Client: This site on a cytotoxin from the Terrabacteria group combines a strand edge, hydrophobic patches and helices rich in charged residues. How does a minibinder satisfy backbone hydrogen bonds, nonpolar surface and both charges at once?

The target is: MIVGRTERFKRAAKKLSREDRARLDRALERFAQNPSHPSLGVKRIQATDRIWEGRASDSLRFTFERIEAGIVLRNVGAHDETLKNP

The starting binder, 77 residues long, is: SMEVMRRLLKEVKELVKKGNGVFVYMIRKGDNYYAQIKVAGEEARELVKISKEEYDALIEELKKLPVTIFLIDDDEQ

Co-folded model of the target and the binder:
């Protein structure tokens, strides 16, 4: 599958600490191998849409949409940030 | 030349055939293009510089394989 990124995701990822960037990277690899991995807590955010949320750590969330070829990453950050701006 | 791309593609195919989980990071830094193979549970392999033509062709070939392609724009020119 393909994992793409929006410009918004790139900007949000640049704000992450080195440690949080590493947590994000590991979570995305885990997702690629097993999207249903319990630690990721993958769930849909909105009833009508293709926006999903996964967990990179206790405090770090990422959002994505599904596309035919895979996913496009939309945002990453604290839970409040990704909830407000998925 | 497509020589580096064909070598990388052969390497990925062999890793998949052995039953590995394989990630390929396709990286663009301005006008420079790179590929990096990572086997699940192992350290990422060396970053390999490729041409734009090789980059585009490698993505199309990798889409045919049971691998995950991470598209990365790491730096704005």

Consultant: Take each step against the best design so far. Every structure and outcome here is a computed prediction, with no laboratory measurement behind it.

Client: Binder F23, on the first strand, rests against target E29, A32 and Q33. Does F to Y at position 23 leave predicted binding increased, decreased or unchanged?

Consultant: Greatly decreased, with no reliable bound arrangement. The added hydroxyl may be hard to accommodate against the target helix.

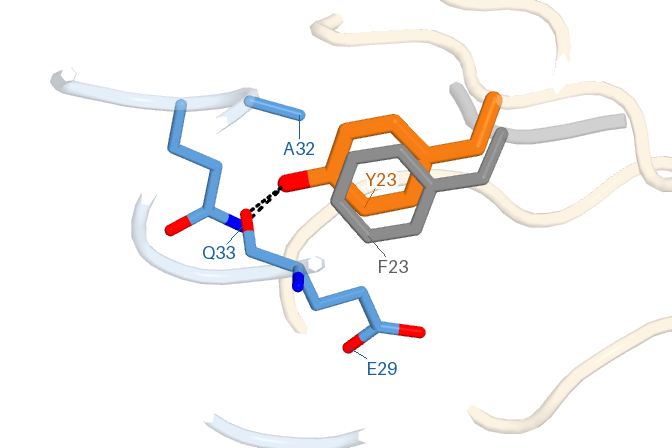
F to Y at binder position 23 near target E29, A32 and Q33, with the old side chain gray, the new one orange and target residues blue. Here and below, any dashes link polar atoms that lie close in one sampled model; the description keeps to bonds found in a majority of the models.

Client: Binder loop residue A40 grazes target Q33, and V67, on the third strand, pairs its backbone with target M1. Are A to T at position 40 and V to I at position 67 expected to increase affinity?

Consultant: No, a decrease is expected. T40 hydrogen-bonds to Q33 and I67 keeps the pairing, but binder K38 and F70 stop packing against target E29, with F70 now meeting A32. That shift may outweigh the new bond.

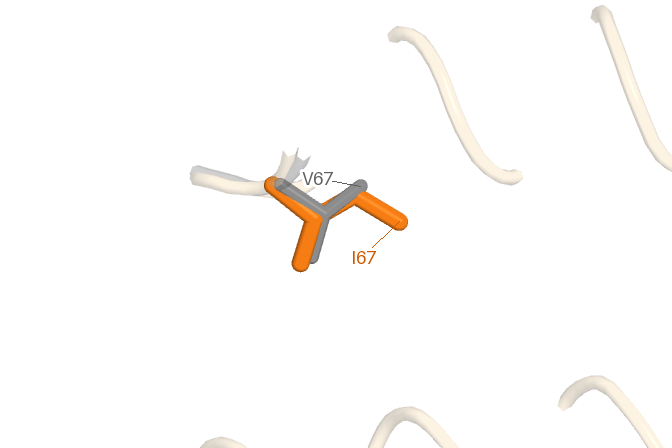
V to I at binder position 67, with no target residue near enough to draw.

Client: Binder F70, on the third strand, lies against target V3, L28 and E29, while loop residue D73 salt-bridges target K10. Do F to M at position 70 and D to T at position 73 sacrifice predicted strength?

Consultant: Yes, a great deal. M70 reaches only V3 and T73 hardly meets K10, although binder E76 gains a salt bridge to target K14. Either the lost packing or the lost charge could be responsible.

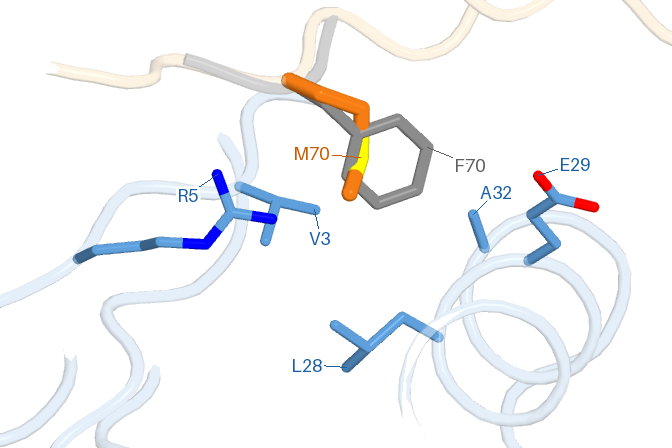
F to M at binder position 70, with target V3, R5, L28, E29 and A32.

Client: Binder D74 and E76, in the tail loop, make no lasting target contact. Could D to E at position 74 and E to P at position 76 cost some grip?

Consultant: No, the predicted grip tightens, and both carry forward. E74 only brushes target K10, P76 has no stable contact, and binder D75 takes over the K10 salt bridge from D73. The pair may favor a better tail conformation.

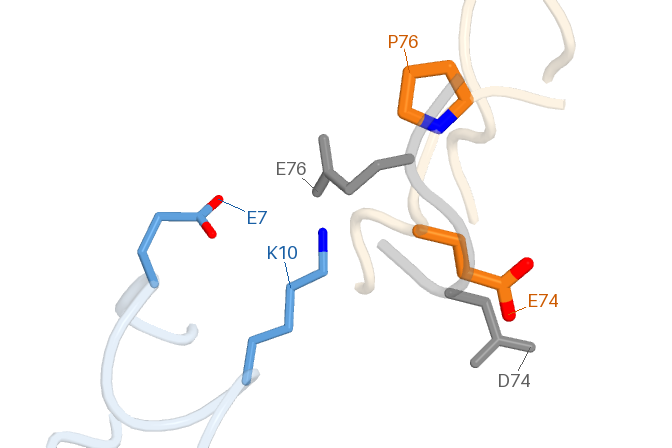
D to E at binder position 74 and E to P at position 76, with target E7 and K10.

Client: Binder G21, in a loop, just reaches target Q33. Does G to T at position 21 do anything to binding?

Consultant: Not really, it is predicted to be about neutral and is not kept. T21 settles against Q33, but this peripheral contact seems to add little.

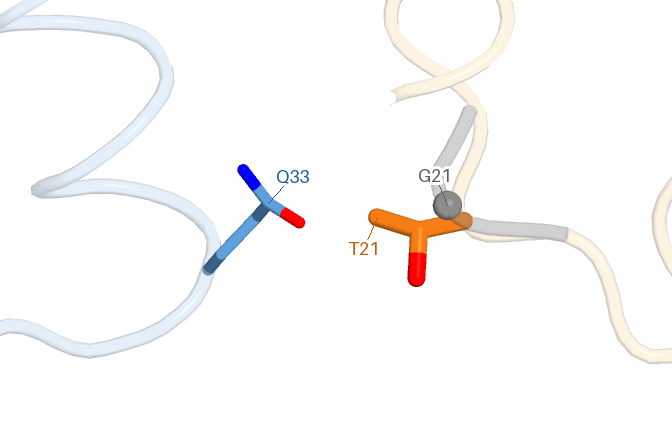
G to T at binder position 21, beside target Q33.

Client: Binder K63, on the second helix, leans on target I2. How would you classify K to Q at position 63?

Consultant: Predicted binding increases, and Q63 joins the best design so far. It still leans on I2, and binder D73 now lies near the like-charged target E7. These contacts don't explain the gain, though a neutral amide may suit a hydrophobic neighbor better than lysine does.

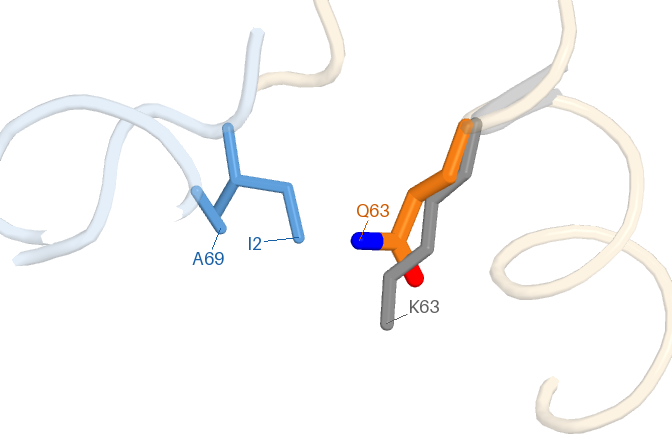
K to Q at binder position 63, with target I2 and A69.

Client: Binder D73 also has a backbone hydrogen bond with target K10, and D75 salt-bridges target K10 and K14. Should D to A at both positions 73 and 75 raise affinity?

Consultant: No, a large drop is expected. A73 keeps the backbone bond, but A75 loses contact. Removing both acids probably leaves those lysines poorly matched, with nothing gained in exchange.

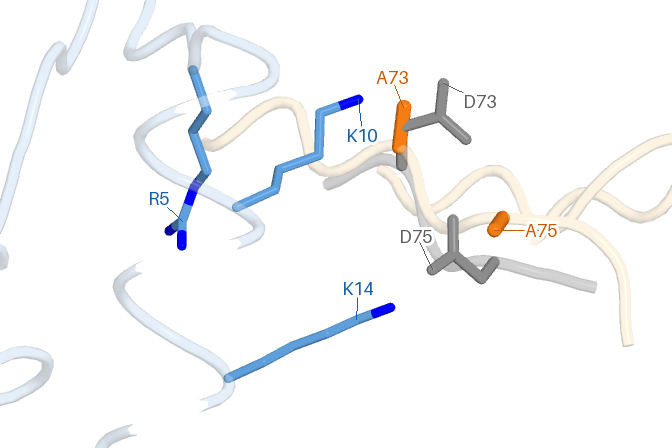
D to A at binder positions 73 and 75, with target R5, K10 and K14.

Client: Binder I72, on the third strand, packs against target R5. Does I to N at position 72 give up strength?

Consultant: Yes, predicted strength falls. N72 hydrogen-bonds to R5 and binder D73 moves away from target E7, but D75 loses its bridge to target K10. With this tail, the new bond apparently cannot repay the losses.

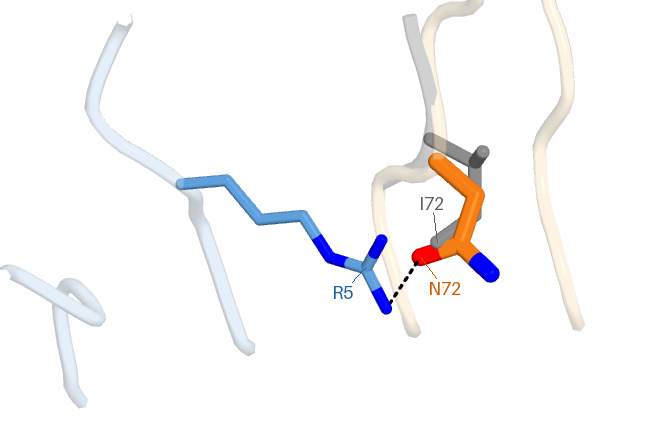
I to N at binder position 72, beside target R5.

Client: Back to binder F23, against target E29, A32 and Q33. Could F to R at position 23 loosen the grip?

Consultant: Yes, the predicted grip loosens sharply, and no dependable complex emerges. Arginine could in principle pair with E29, but a flexible, charged chain is probably a poor replacement for a flat, nonpolar ring.

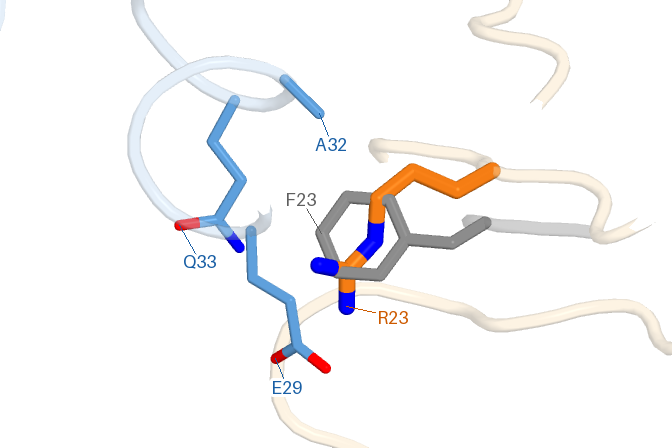
F to R at binder position 23, with target E29, A32 and Q33.

Client: Binder F70 spans target V3, L28 and E29. Does F to I at position 70 affect binding?

Consultant: Yes, it weakens predicted binding greatly, leaving the placement uncertain. Isoleucine is hydrophobic too, but likely lacks the reach and shape to fill the space between the target's strand and helix.

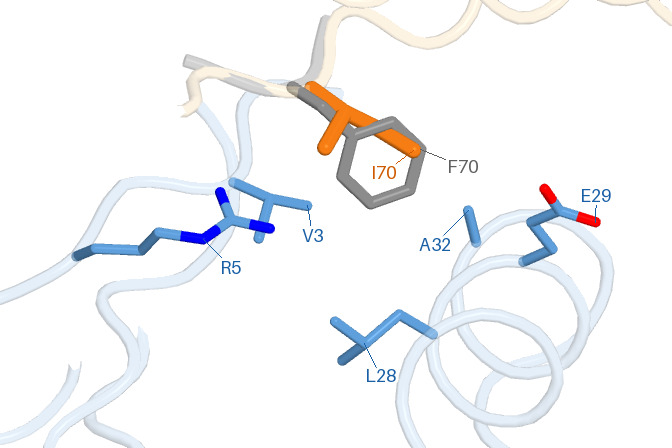
F to I at binder position 70, with target V3, R5, L28, E29 and A32.

Client: Binder K38, on the second strand, packs and salt-bridges with target E29, while V67 pairs with target M1. Where do K to M at position 38 and V to A at position 67 take predicted binding?

Consultant: Far down, with no trustworthy bound structure. Methionine cannot form the salt bridge, and alanine favors strands less than valine does, so either could contribute.

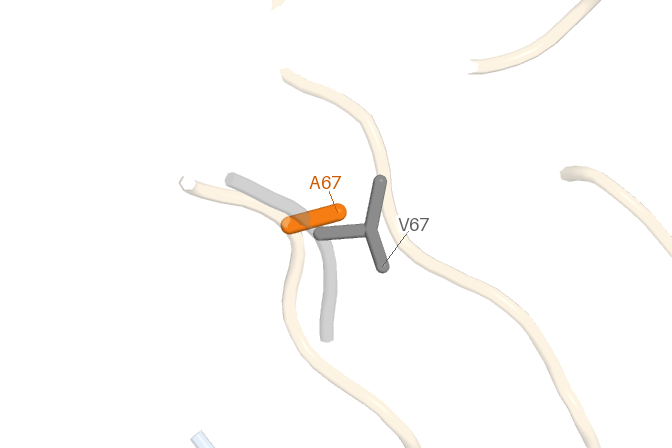
V to A at binder position 67, with no target residue within drawing range.

Client: Binder K38 holds target E29, and E74 skims target K10. Is a gain expected from K to V at position 38 and E to D at position 74?

Consultant: No, a large loss is expected. Neither new residue maintains contact, binder F70 trades E29 for target A32, and D75 loses its K10 bridge. Weaker charge pairing at both sites is a plausible cause.

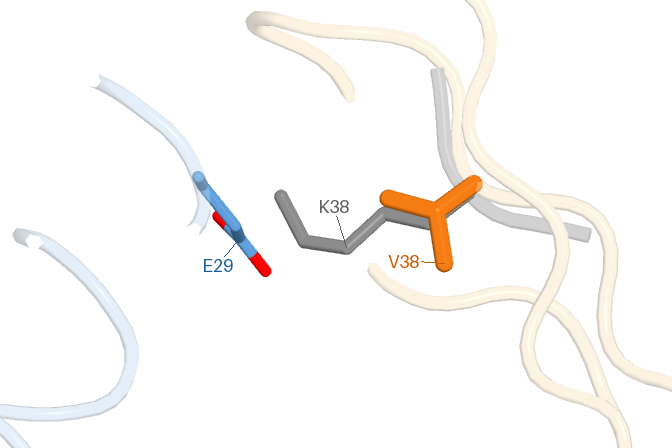
K to V at binder position 38, near target E29.

Client: Binder F23 covers target E29, A32 and Q33, while D73 sits by target E7 and K10. Do F to M at position 23 and D to E at position 73 sacrifice strength?

Consultant: Yes, heavily, in the prediction. M23 misses Q33, which binder A40 now meets. E73 adds a backbone hydrogen bond with target R5 but stays near E7. Binder Y25 loses its hydrogen bond to E29, and K38 and F70 their packing there, suggesting that disruption around E29 outweighs the gains.

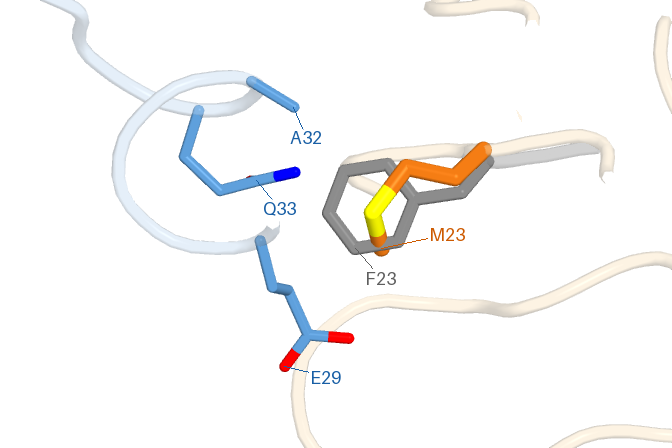
F to M at binder position 23, with target E29, A32 and Q33.

Client: Binder F23 and K38 both meet target E29. Could F to L at position 23 and K to I at position 38 cost grip?

Consultant: Yes, the modelled grip is much looser, with no credible docking. Ring and positive charge disappear together, so their shares of the loss cannot be separated.

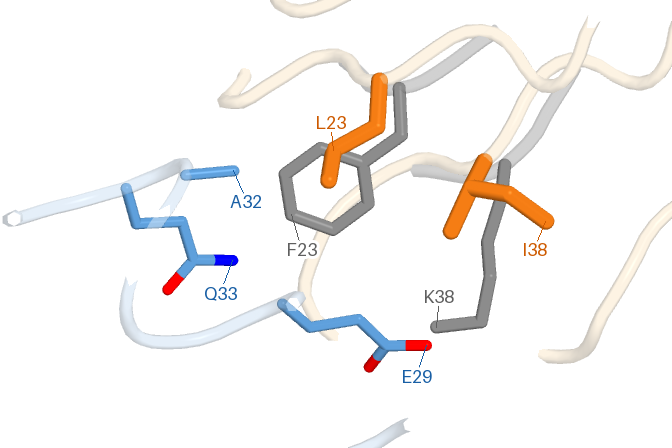
F to L at binder position 23 and K to I at position 38, with target E29, A32 and Q33.

Client: Binder A40 lightly touches target Q33, and I72 rests on target R5. Do A to Q at position 40 and I to Q at position 72 make a difference?

Consultant: Yes, predicted binding is far weaker. Q40 packs against Q33 and Q72 still lies on R5, so the contacts offer no clear explanation.

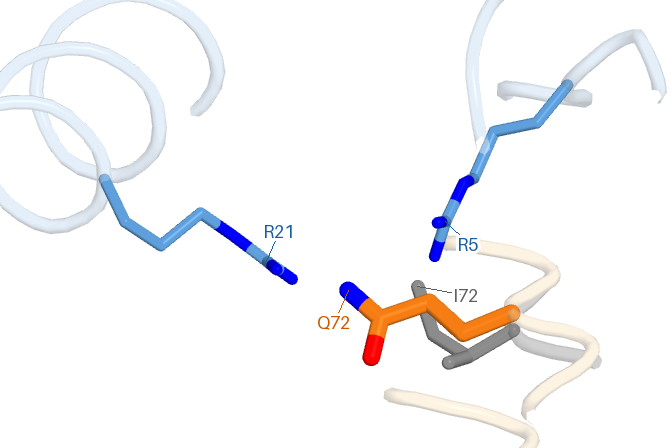
I to Q at binder position 72, with target R5 and R21.

Client: Binder V67 pairs with target M1, and F70 contacts target V3, L28 and E29. How do you classify V to A at position 67 with F to N at position 70?

Consultant: As a large predicted decrease. A67 keeps the pairing, but N70 exchanges the ring's packing for a hydrogen bond to target R5. Binder Y25 and K38 also lose contacts with E29, and D75 with target K10. A small amide probably leaves the hydrophobic patch unfilled.

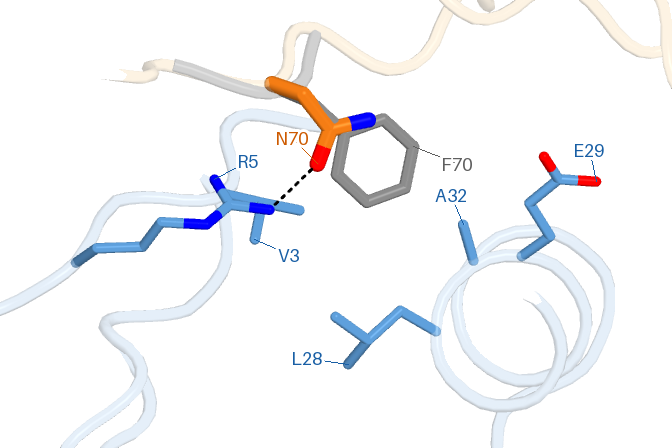
F to N at binder position 70, with target V3, R5, L28, E29 and A32.

Client: Binder I72 packs against target R5, and D75 bridges to target K10 and K14. Are I to N at position 72 and D to P at position 75 expected to increase affinity?

Consultant: Yes, an increase is expected, and both are kept. N72 hydrogen-bonds to R5, while P75 has no lasting contact. Binder D73 leaves target E7 and packs against K10, E74 salt-bridges target R21, and P76 rests on target D25. Since N72 alone is unfavorable, proline makes the difference in this pairing, probably by steering the tail onto the target helix.

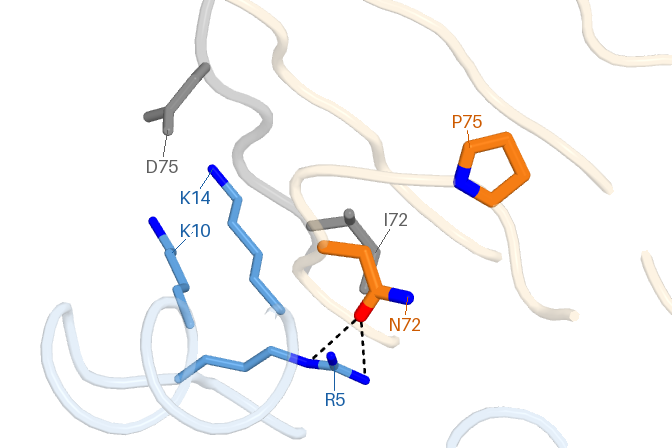
I to N at binder position 72 and D to P at position 75, with target R5, K10 and K14.

Client: Which design is best overall?

Consultant: That one, carrying Q63, N72, E74, P75 and P76. It is predicted to bind far better than the start, with a confidently modelled interface.

Its sequence is: SMEVMRRLLKEVKELVKKGNGVFVYMIRKGDNYYAQIKVAGEEARELVKISKEEYDALIEELQKLPVTIFLNDEPPQ

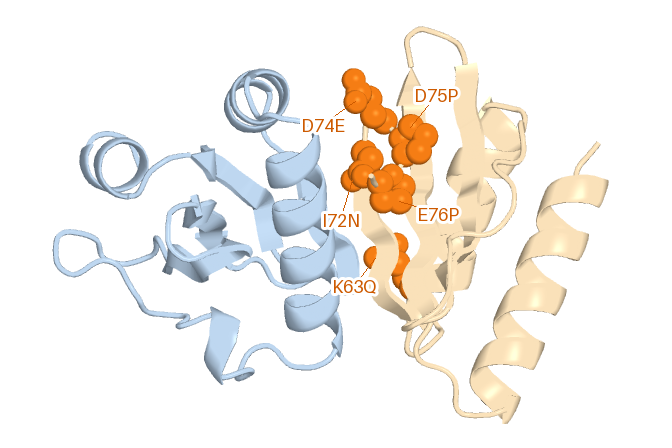
The whole final complex, with the target pale blue, the binder pale orange and side chains differing from the start as orange spheres.

Client: So what does this target want?

Consultant: The predictions favor a binder strand whose backbone, at V67, I69 and L71, pairs with target M1 and V3, with neutral Q63 beside target I2. They favor phenylalanine at binder positions 23 and 70, covering target V3 and the helix face from L28 to Q33. Target E29 is best served by binder Y25's hydrogen bond and K38's positive charge, although Y25 is never varied and K38 never alone.

In the binder's tail, they favor N72 together with prolines at 75 and 76, with E74 reaching target R21 and Q77 lying against target R21, A22 and D25. They argue against replacing either phenylalanine, even with tyrosine at 23, making position 38 nonpolar, or turning both tail aspartates into alanine. Extra contact with target Q33 brings no predicted gain in any variant tried.